A nanobody against a four-helix bundle protein from Luteitalea

The nanobody in this study covered a helical surface of a four-helix bundle protein from Luteitalea. Arginines stood at both ends of the patch, and between them ran a stretch of small, hydrophobic and polar residues that included a glutamate. The effect of every replacement was inferred from predicted structures, so both the contacts and the outcomes were computed, not measured. Residues are numbered sequentially along each chain, not by an antibody scheme.

Target sequence: MSELPRQDLVARARVFSVRLLKVCEGLFRDPGCSRRFVENLAAAGTAIGQNLSEAQSSMSRRQMAQCYRVALRESREARHSLQIVHDLHKGDASEVAWLAGEANEFIAMLVTSVRRLDEPADRDGSLR

Starting nanobody sequence: EVQLVESGGGLVQAGGSLRLSCVASGIITDFHVMAWYRQPPGNERDWVATIYRENKDYADSVKGRFTVSRDNAKNTLYLQMNSLEPEDTATYYCWDDQSQIWGQGTLVTVSS

Backbone model:
Amino acid sequence: MSELPRQDLVARARVFSVRLLKVCEGLFRDPGCSRRFVENLAAAGTAIGQNLSEAQSSMSRRQMAQCYRVALRESREARHSLQIVHDLHKGDASEVAWLAGEANEFIAMLVTSVRRLDEPADRDGSLR
Amino acid sequence: EVQLVESGGGLVQAGGSLRLSCVASGIITDFHVMAWYRQPPGNERDWVATIYRENKDYADSVKGRFTVSRDNAKNTLYLQMNSLEPEDTATYYCWDDQSQIWGQGTLVTVSS
């Protein structure tokens, strides 16, 4: 069964999380940024990799799909918040743009993977 | 308010081709994750294809027959459908993941 790239995707999400948190450090020091907003952005963005890593240890297609579904939701939330950061003209513009692009990469890959894992079982429901 | 308008559907014989278009009222650049879905009569919407930058992905049932592409200058997403089969009969919808907006759909009927 074809799965989302396991270690490559998790490693990619770790790079995303590090660069996101560096942007968030600057935003936390910006008096024009809501602290809650920056906390929510940081939480959503780091949750992507957490759920992708959890999916690697999943025991079944259903459990794996749930992890990917959460990662997809967090990617969309992070993208939304990064668009707000961009529209506020805050943070380093090239870093914010890169982060939004990476969120879109996760979204594109996860949409496919969630859909395929949700299909009726004409395959073994266990993950290998 | 973003709107997506699909066109290019119609009646076609099995083995034929159609090109669907989806014109956006906003910007659909390489930066948008865009997709095509289809809803066969009496069934739920099924994913067909996704495009983001150069990355394209397809449902197994349409690989090799369908091609998704975009023209950023025209704010238009395309779906080229070749070797059409009766099972491809559906209303085809455009989706913009950025705005979470569906188009109104365009009907494709493939007769045997």

In the starting model, Phe31 and Val33 of the nanobody's CDR1 lay along the target between Ala100 and Ala108, and CDR2 covered the stretch from Gly101 to Arg116. Asp97 in CDR3 paired with the target's Arg76 and Arg79, while the framework residues Asp46 and Trp47 met its Arg115. Each variant was made from the running best, initially this design, and compared with it.

The first variant combined F31D in CDR1 with T50I in CDR2 and ranked far higher. Asp31 gave up the phenylalanine's contact with the target's Ala100 but kept the backbone hydrogen bond to Asn104. Thr50 had touched the target's Ala108, whereas Ile50 reached Val111 as well. A larger, wholly nonpolar side chain plausibly suited these hydrophobic neighbors, although the gain could not be assigned to either replacement alone. Both were carried forward.

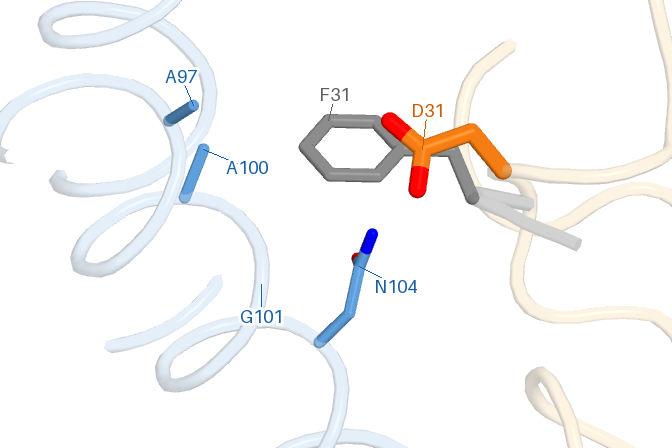
F31D near the target's Ala100, Gly101 and Asn104, with the old side chain gray, the new one orange and target residues blue. Only one of the repeated predictions is pictured each time, with dashes for its possible hydrogen bonds; the description keeps to bonds found in a majority of the models.

R53S with N55G, both in CDR2, was predicted to destabilize the complex. Arg53 had only grazed the target's Gly101, and Ser53 made a backbone hydrogen bond to Glu105. Gly55, however, lost the asparagine's hydrogen bond to Glu105 and held no lasting contact. Nearby, the nanobody's Tyr52 shifted from Asn104 to Ala108, and its Glu54 paired with the target's Arg12 but also approached the like-charged Glu102. The lost side chains and this repulsion may have outweighed the gains, and the running best stood.

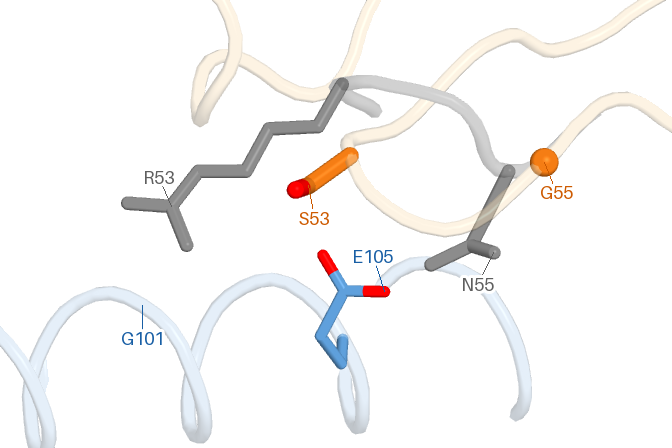
R53S and N55G beside the target's Gly101 and Glu105.

For V33T in CDR1 and Y52F in CDR2, the predicted effect was strongly negative. Val33 had rested against the target's Asn104, Ile107 and Ala108, and Tyr52 against Asn104 and Glu105. The variant could not be placed reliably, so its new contacts were unknown. Threonine brought a hydroxyl to a largely nonpolar spot and phenylalanine removed one from a polar spot, and either could have been costly.

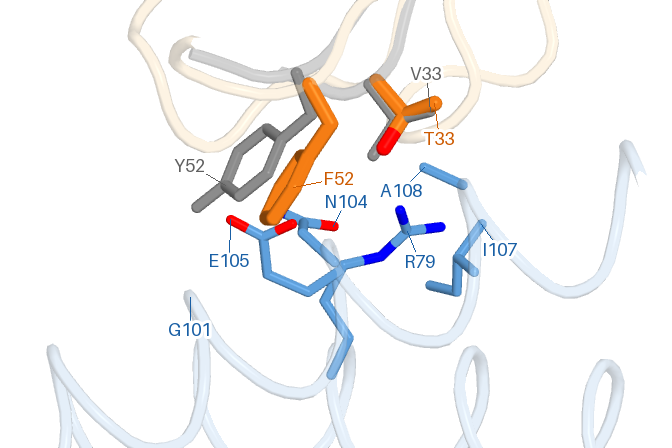
V33T and Y52F, overlaid on the earlier pose, with the target's Asn104, Glu105, Ile107 and Ala108.

Y52Q, paired with Q98L in CDR3, was expected to hurt considerably. Again no dependable model of the complex emerged. Glutamine could still form hydrogen bonds but lacked the broad ring that Tyr52 laid over the target's Asn104 and Glu105. Leucine, meanwhile, put a purely nonpolar group where Gln98 had met the target's charged Arg79.

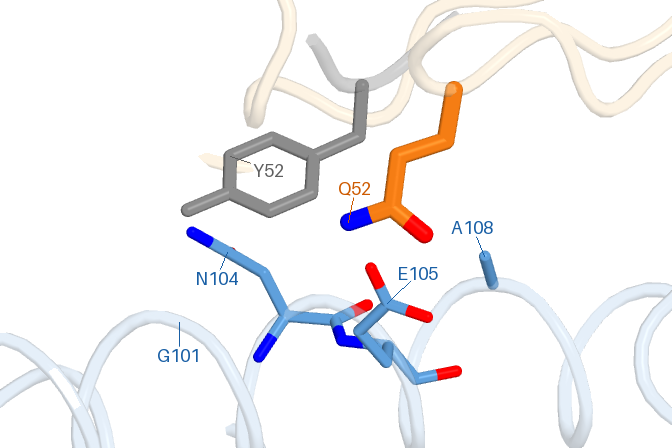
Y52Q near the target's Gly101, Asn104, Glu105 and Ala108.

The variant carrying Y52H and D97K ranked far lower. Asp97 had formed salt bridges with the target's Arg76 and Arg79, along with a backbone hydrogen bond to Arg79. Lysine would bring a positive charge to these arginines, a likely source of repulsion, and histidine offered a smaller ring at position 52. The docking was too uncertain to show what either did.

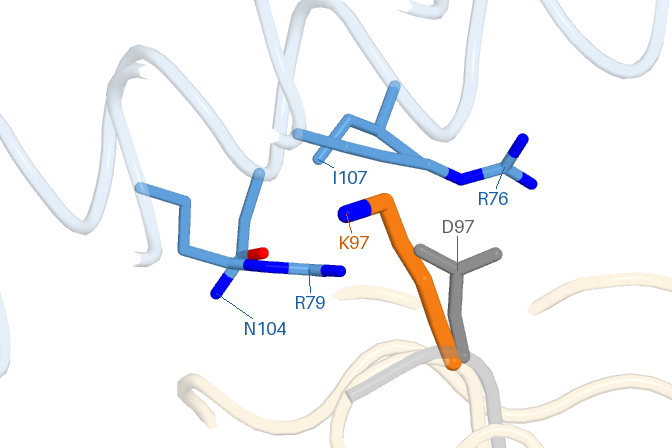
D97K, overlaid on the earlier pose, with the target's Arg76 and Arg79.

Y52D together with D97S was predicted to weaken binding greatly, and the nanobody's position was left unresolved. Serine could not replace the salt bridges of Asp97, while aspartate at 52 would trade an aromatic surface for a negative charge near the target's Glu105. The running best remained the first variant.

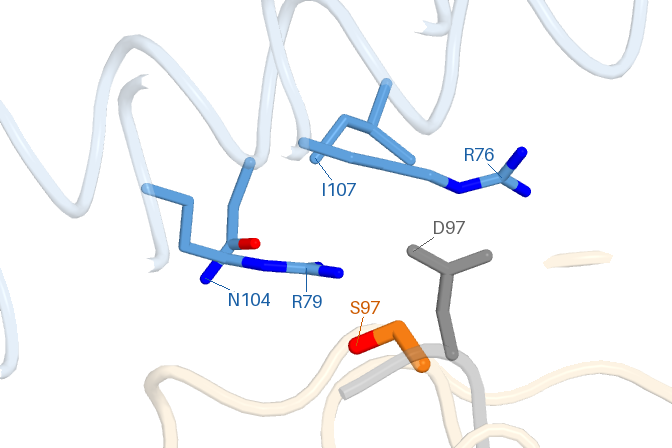
D97S, overlaid on the earlier pose, beside the target's Arg76 and Arg79.

N55Y and Y58R, both in CDR2, were predicted to stabilize the complex. Tyr55 surrendered the asparagine's hydrogen bond to the target's Glu105 and instead lay against Ala108 and Met109. Arg58 kept the hydrogen bond to the target's Arg116 that Tyr58 had made through the backbone. The visible difference was thus at position 55, where covering nonpolar surface may have been worth more than a polar contact that water could also supply. The pair became part of the running best.

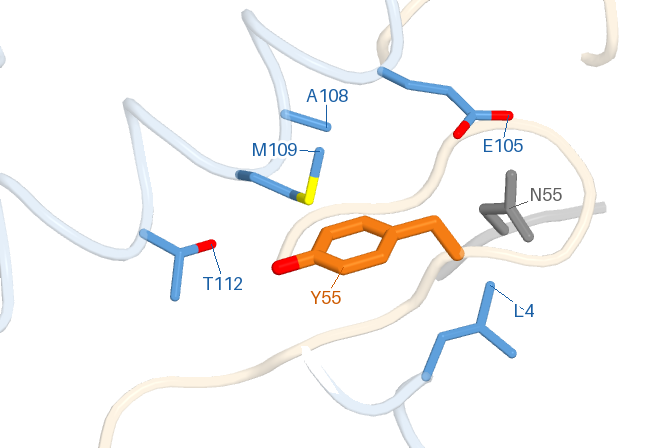
N55Y among the target's Glu105, Ala108, Met109 and Thr112.

When Y52D was combined with Y55F, the variant ranked far lower and gave no trustworthy pose. Phenylalanine could in principle still cover the target's Ala108 and Met109, though without a hydroxyl. Aspartate was the harsher change, removing the ring that had rested on the target's Gly101, Asn104 and Glu105. Every variant lacking Tyr52 had fared badly, but always with a second replacement present.

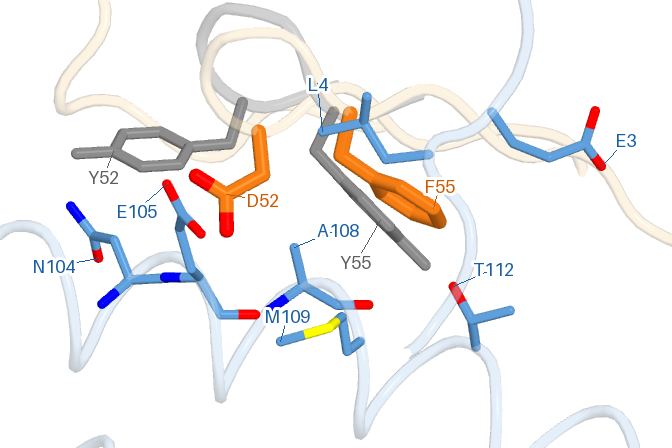
Y52D and Y55F, overlaid on the earlier pose, with the target's Asn104, Glu105, Ala108 and Met109.

D31M with Y55N had a large negative predicted effect. Met31 retained the backbone hydrogen bond to the target's Asn104, so the contacts revealed no change there. Asn55 recovered its hydrogen bond to Glu105 but left Ala108 and Met109, suggesting that the polar contact was a poor exchange for the ring.

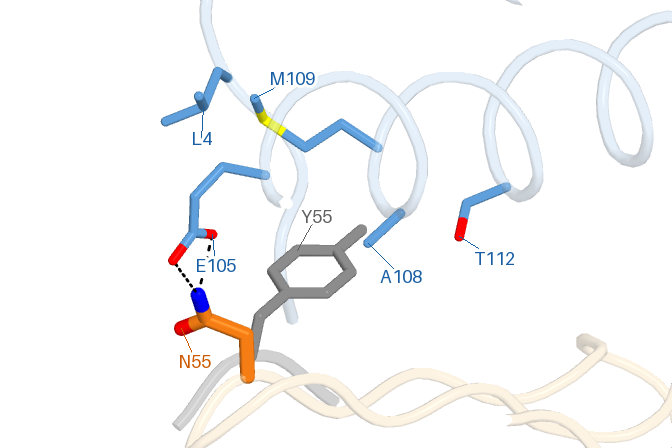
Y55N beside the target's Glu105, Ala108 and Met109.

Restoring two starting residues, through I50T and Y55N, was predicted to destabilize the complex substantially. Thr50 still touched the target's Ala108 but no longer reached Val111, and Asn55 again traded Ala108 and Met109 for Glu105. The nanobody's Tyr52 gained a hydrogen bond to the backbone of Gly101, and its Lys56 met the target's Met1. These additions apparently could not offset the loss of hydrophobic contact at the center of the patch.

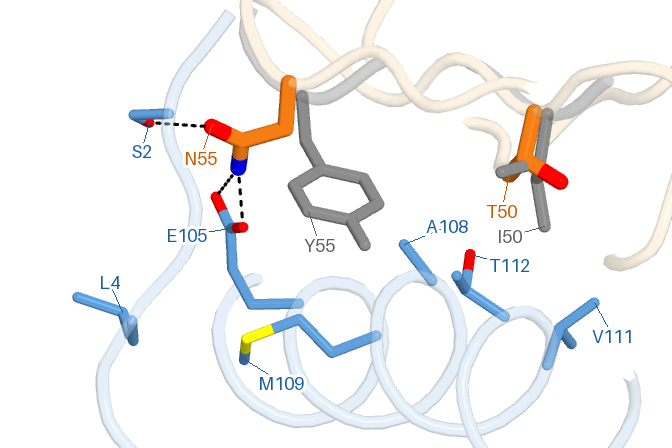
I50T and Y55N with the target's Glu105, Ala108, Met109 and Val111.

Y55W and D57Y, both in CDR2, were expected to hurt badly. Asp57 had lain against the target's Thr112 and formed a salt bridge with Arg116, which a neutral tyrosine could not do. Tryptophan may also have been too bulky for the place Tyr55 occupied, but without a credible arrangement of the chains this remained conjecture.

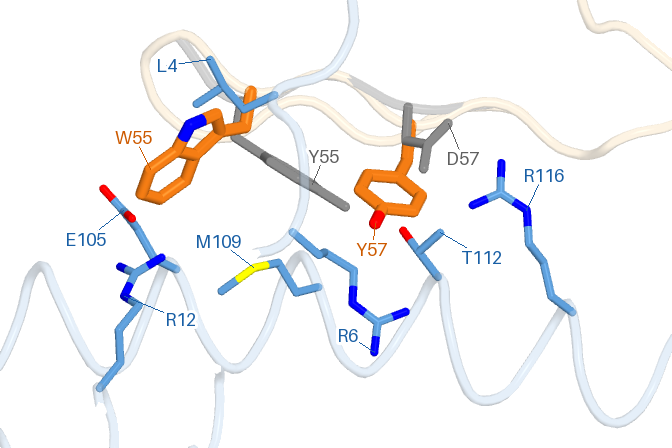
Y55W and D57Y, overlaid on the earlier pose, near the target's Met109, Thr112 and Arg116.

In CDR3, D97N with Q100K ranked far lower, and the predicted docking was unreliable. Asparagine has nearly the shape of aspartate but lacks the charge that paired with the target's Arg76 and Arg79. The nanobody's Gln100 had only brushed Arg76, and lysine added a positive charge there. Both replacements probably made the loop a poorer electrostatic match.

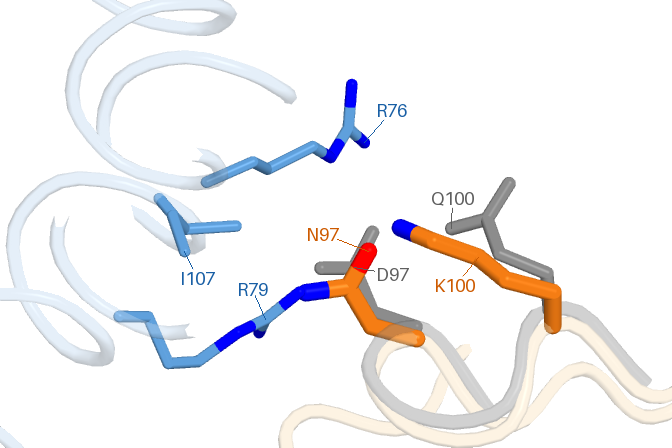
D97N and Q100K, overlaid on the earlier pose, with the target's Arg76 and Arg79.

Y55N with Q98F was predicted to weaken binding markedly. Asn55 bonded to the target's Glu105 and touched Leu4 in place of Ala108 and Met109, while position 98 moved from Arg79 to Gln83. The nanobody's Val33 also lost Ile107 and Ala108, and its Tyr52 lost Gly101. Returning to asparagine at 55 had now accompanied a large drop with three different partner replacements, which pointed toward the tyrosine's importance.

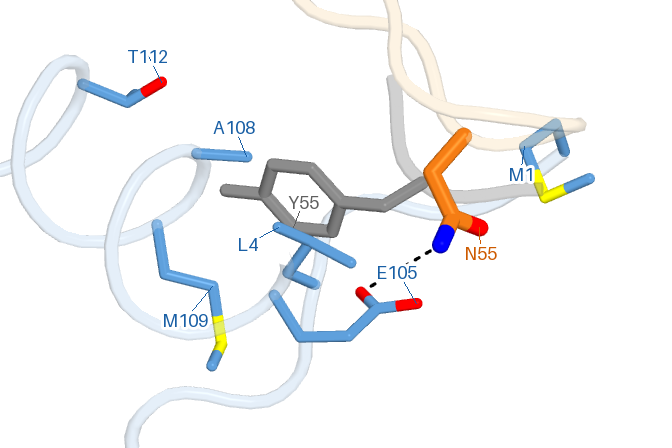
Y55N near the target's Leu4, Glu105, Ala108 and Met109.

For R58Y in CDR2 and Q98D in CDR3, the predicted effect was positive. Asp98 stayed against the target's Arg79, as the glutamine had, and added a salt bridge to it and a hydrogen bond to Asn104. Tyr58 made no lasting contact, and both its position's backbone bond and the salt bridge from the nanobody's Asp60 to the target's Arg116 disappeared. Elsewhere, the nanobody's Arg53 paired with Glu105 and its Tyr52 bonded to the backbone of Gly101. Extra negative charge beside Arg79 was a plausible explanation, though it was not tested alone. Both replacements were kept.

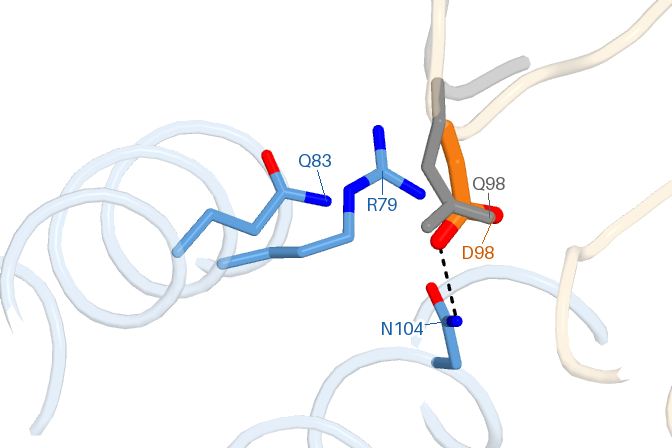
Q98D with the target's Arg79, Gln83 and Asn104.

R53M combined with D57Y ranked far below this running best. The replacements removed the charges behind the salt bridges from Arg53 to the target's Glu105 and from Asp57 to its Arg116. No firm placement was obtained, but the loss of charge pairing in CDR2 offered a reasonable explanation.

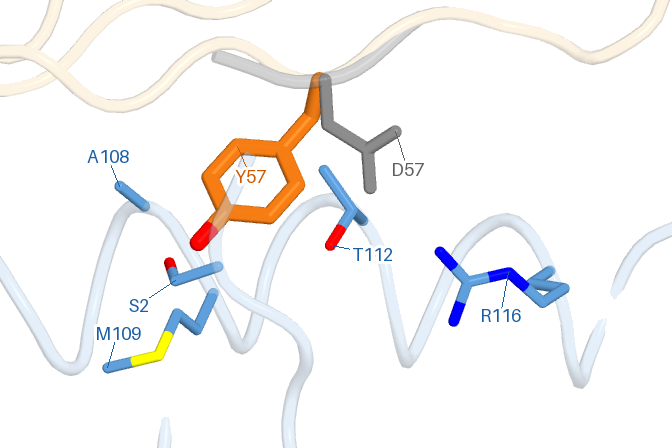
D57Y, overlaid on the earlier pose, beside the target's Thr112 and Arg116.

Y55A with D97Q was predicted to destabilize the complex severely and left the pose undetermined. Alanine was presumably too short to stand in for Tyr55, which in the running best covered the target's Ala108 and Met109 and hydrogen-bonded to Thr112. Glutamine, like every other substitute for Asp97, offered no negative charge to Arg76 and Arg79.

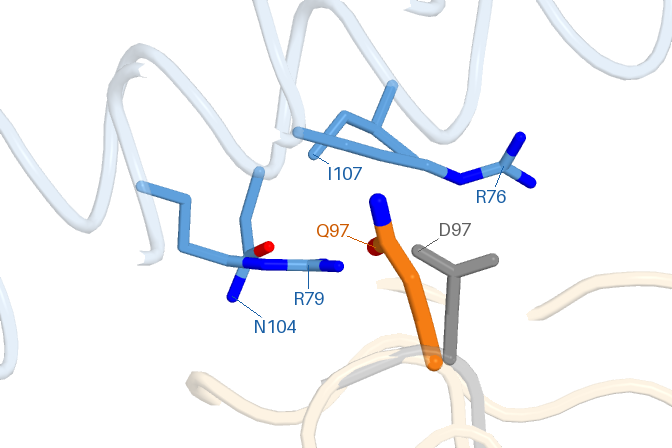
D97Q, overlaid on the earlier pose, near the target's Arg76 and Arg79.

The best design overall was the variant that introduced R58Y and Q98D. With position 58 back to tyrosine, it differed from the start by F31D, T50I, N55Y and Q98D. It ranked far higher than the starting nanobody, and its interface was predicted with confidence.

Final nanobody sequence: EVQLVESGGGLVQAGGSLRLSCVASGIITDDHVMAWYRQPPGNERDWVAIIYREYKDYADSVKGRFTVSRDNAKNTLYLQMNSLEPEDTATYYCWDDDSQIWGQGTLVTVSS

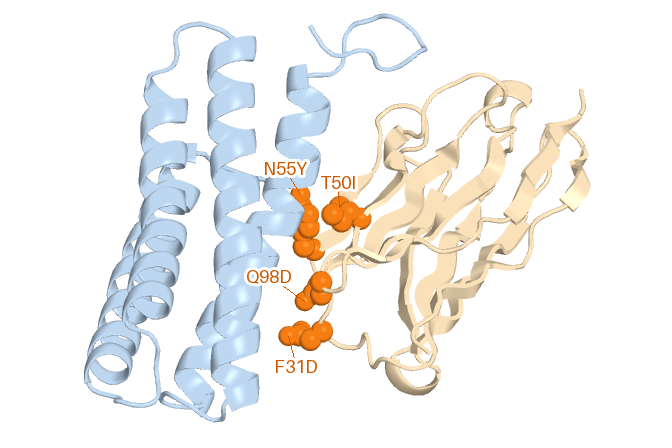
The whole final complex, with the target pale blue, the nanobody pale orange and side chains that differ from the start as orange spheres.

For this target, the predictions favored a binder with a hydrophobic center flanked by acidic residues. In the center, they favored Ile50 against the target's Ala108 and Val111, Tyr55 over Ala108, Met109 and Thr112, and Tyr52 along Gly101, Asn104 and Glu105. The binder's Val33 beside Ile107, Trp47 against Thr112 and Arg115, and Arg53 paired with Glu105 completed this region, while position 31 bonded through the backbone. At the flanks, the preferred design set Asp97 and Asp98 against the target's Arg76 and Arg79 pair, Asp57 against Arg116 and the untested Asp46 against Arg115.

The predictions argued against replacing Tyr52, shrinking the side chains at 50 or 55, placing a bulky neutral residue at 57, and neutralizing or reversing the charge at 97. Because replacements were always made in pairs, each of these preferences was an inference, best supported where it recurred with different partners, as at positions 52, 55 and 97.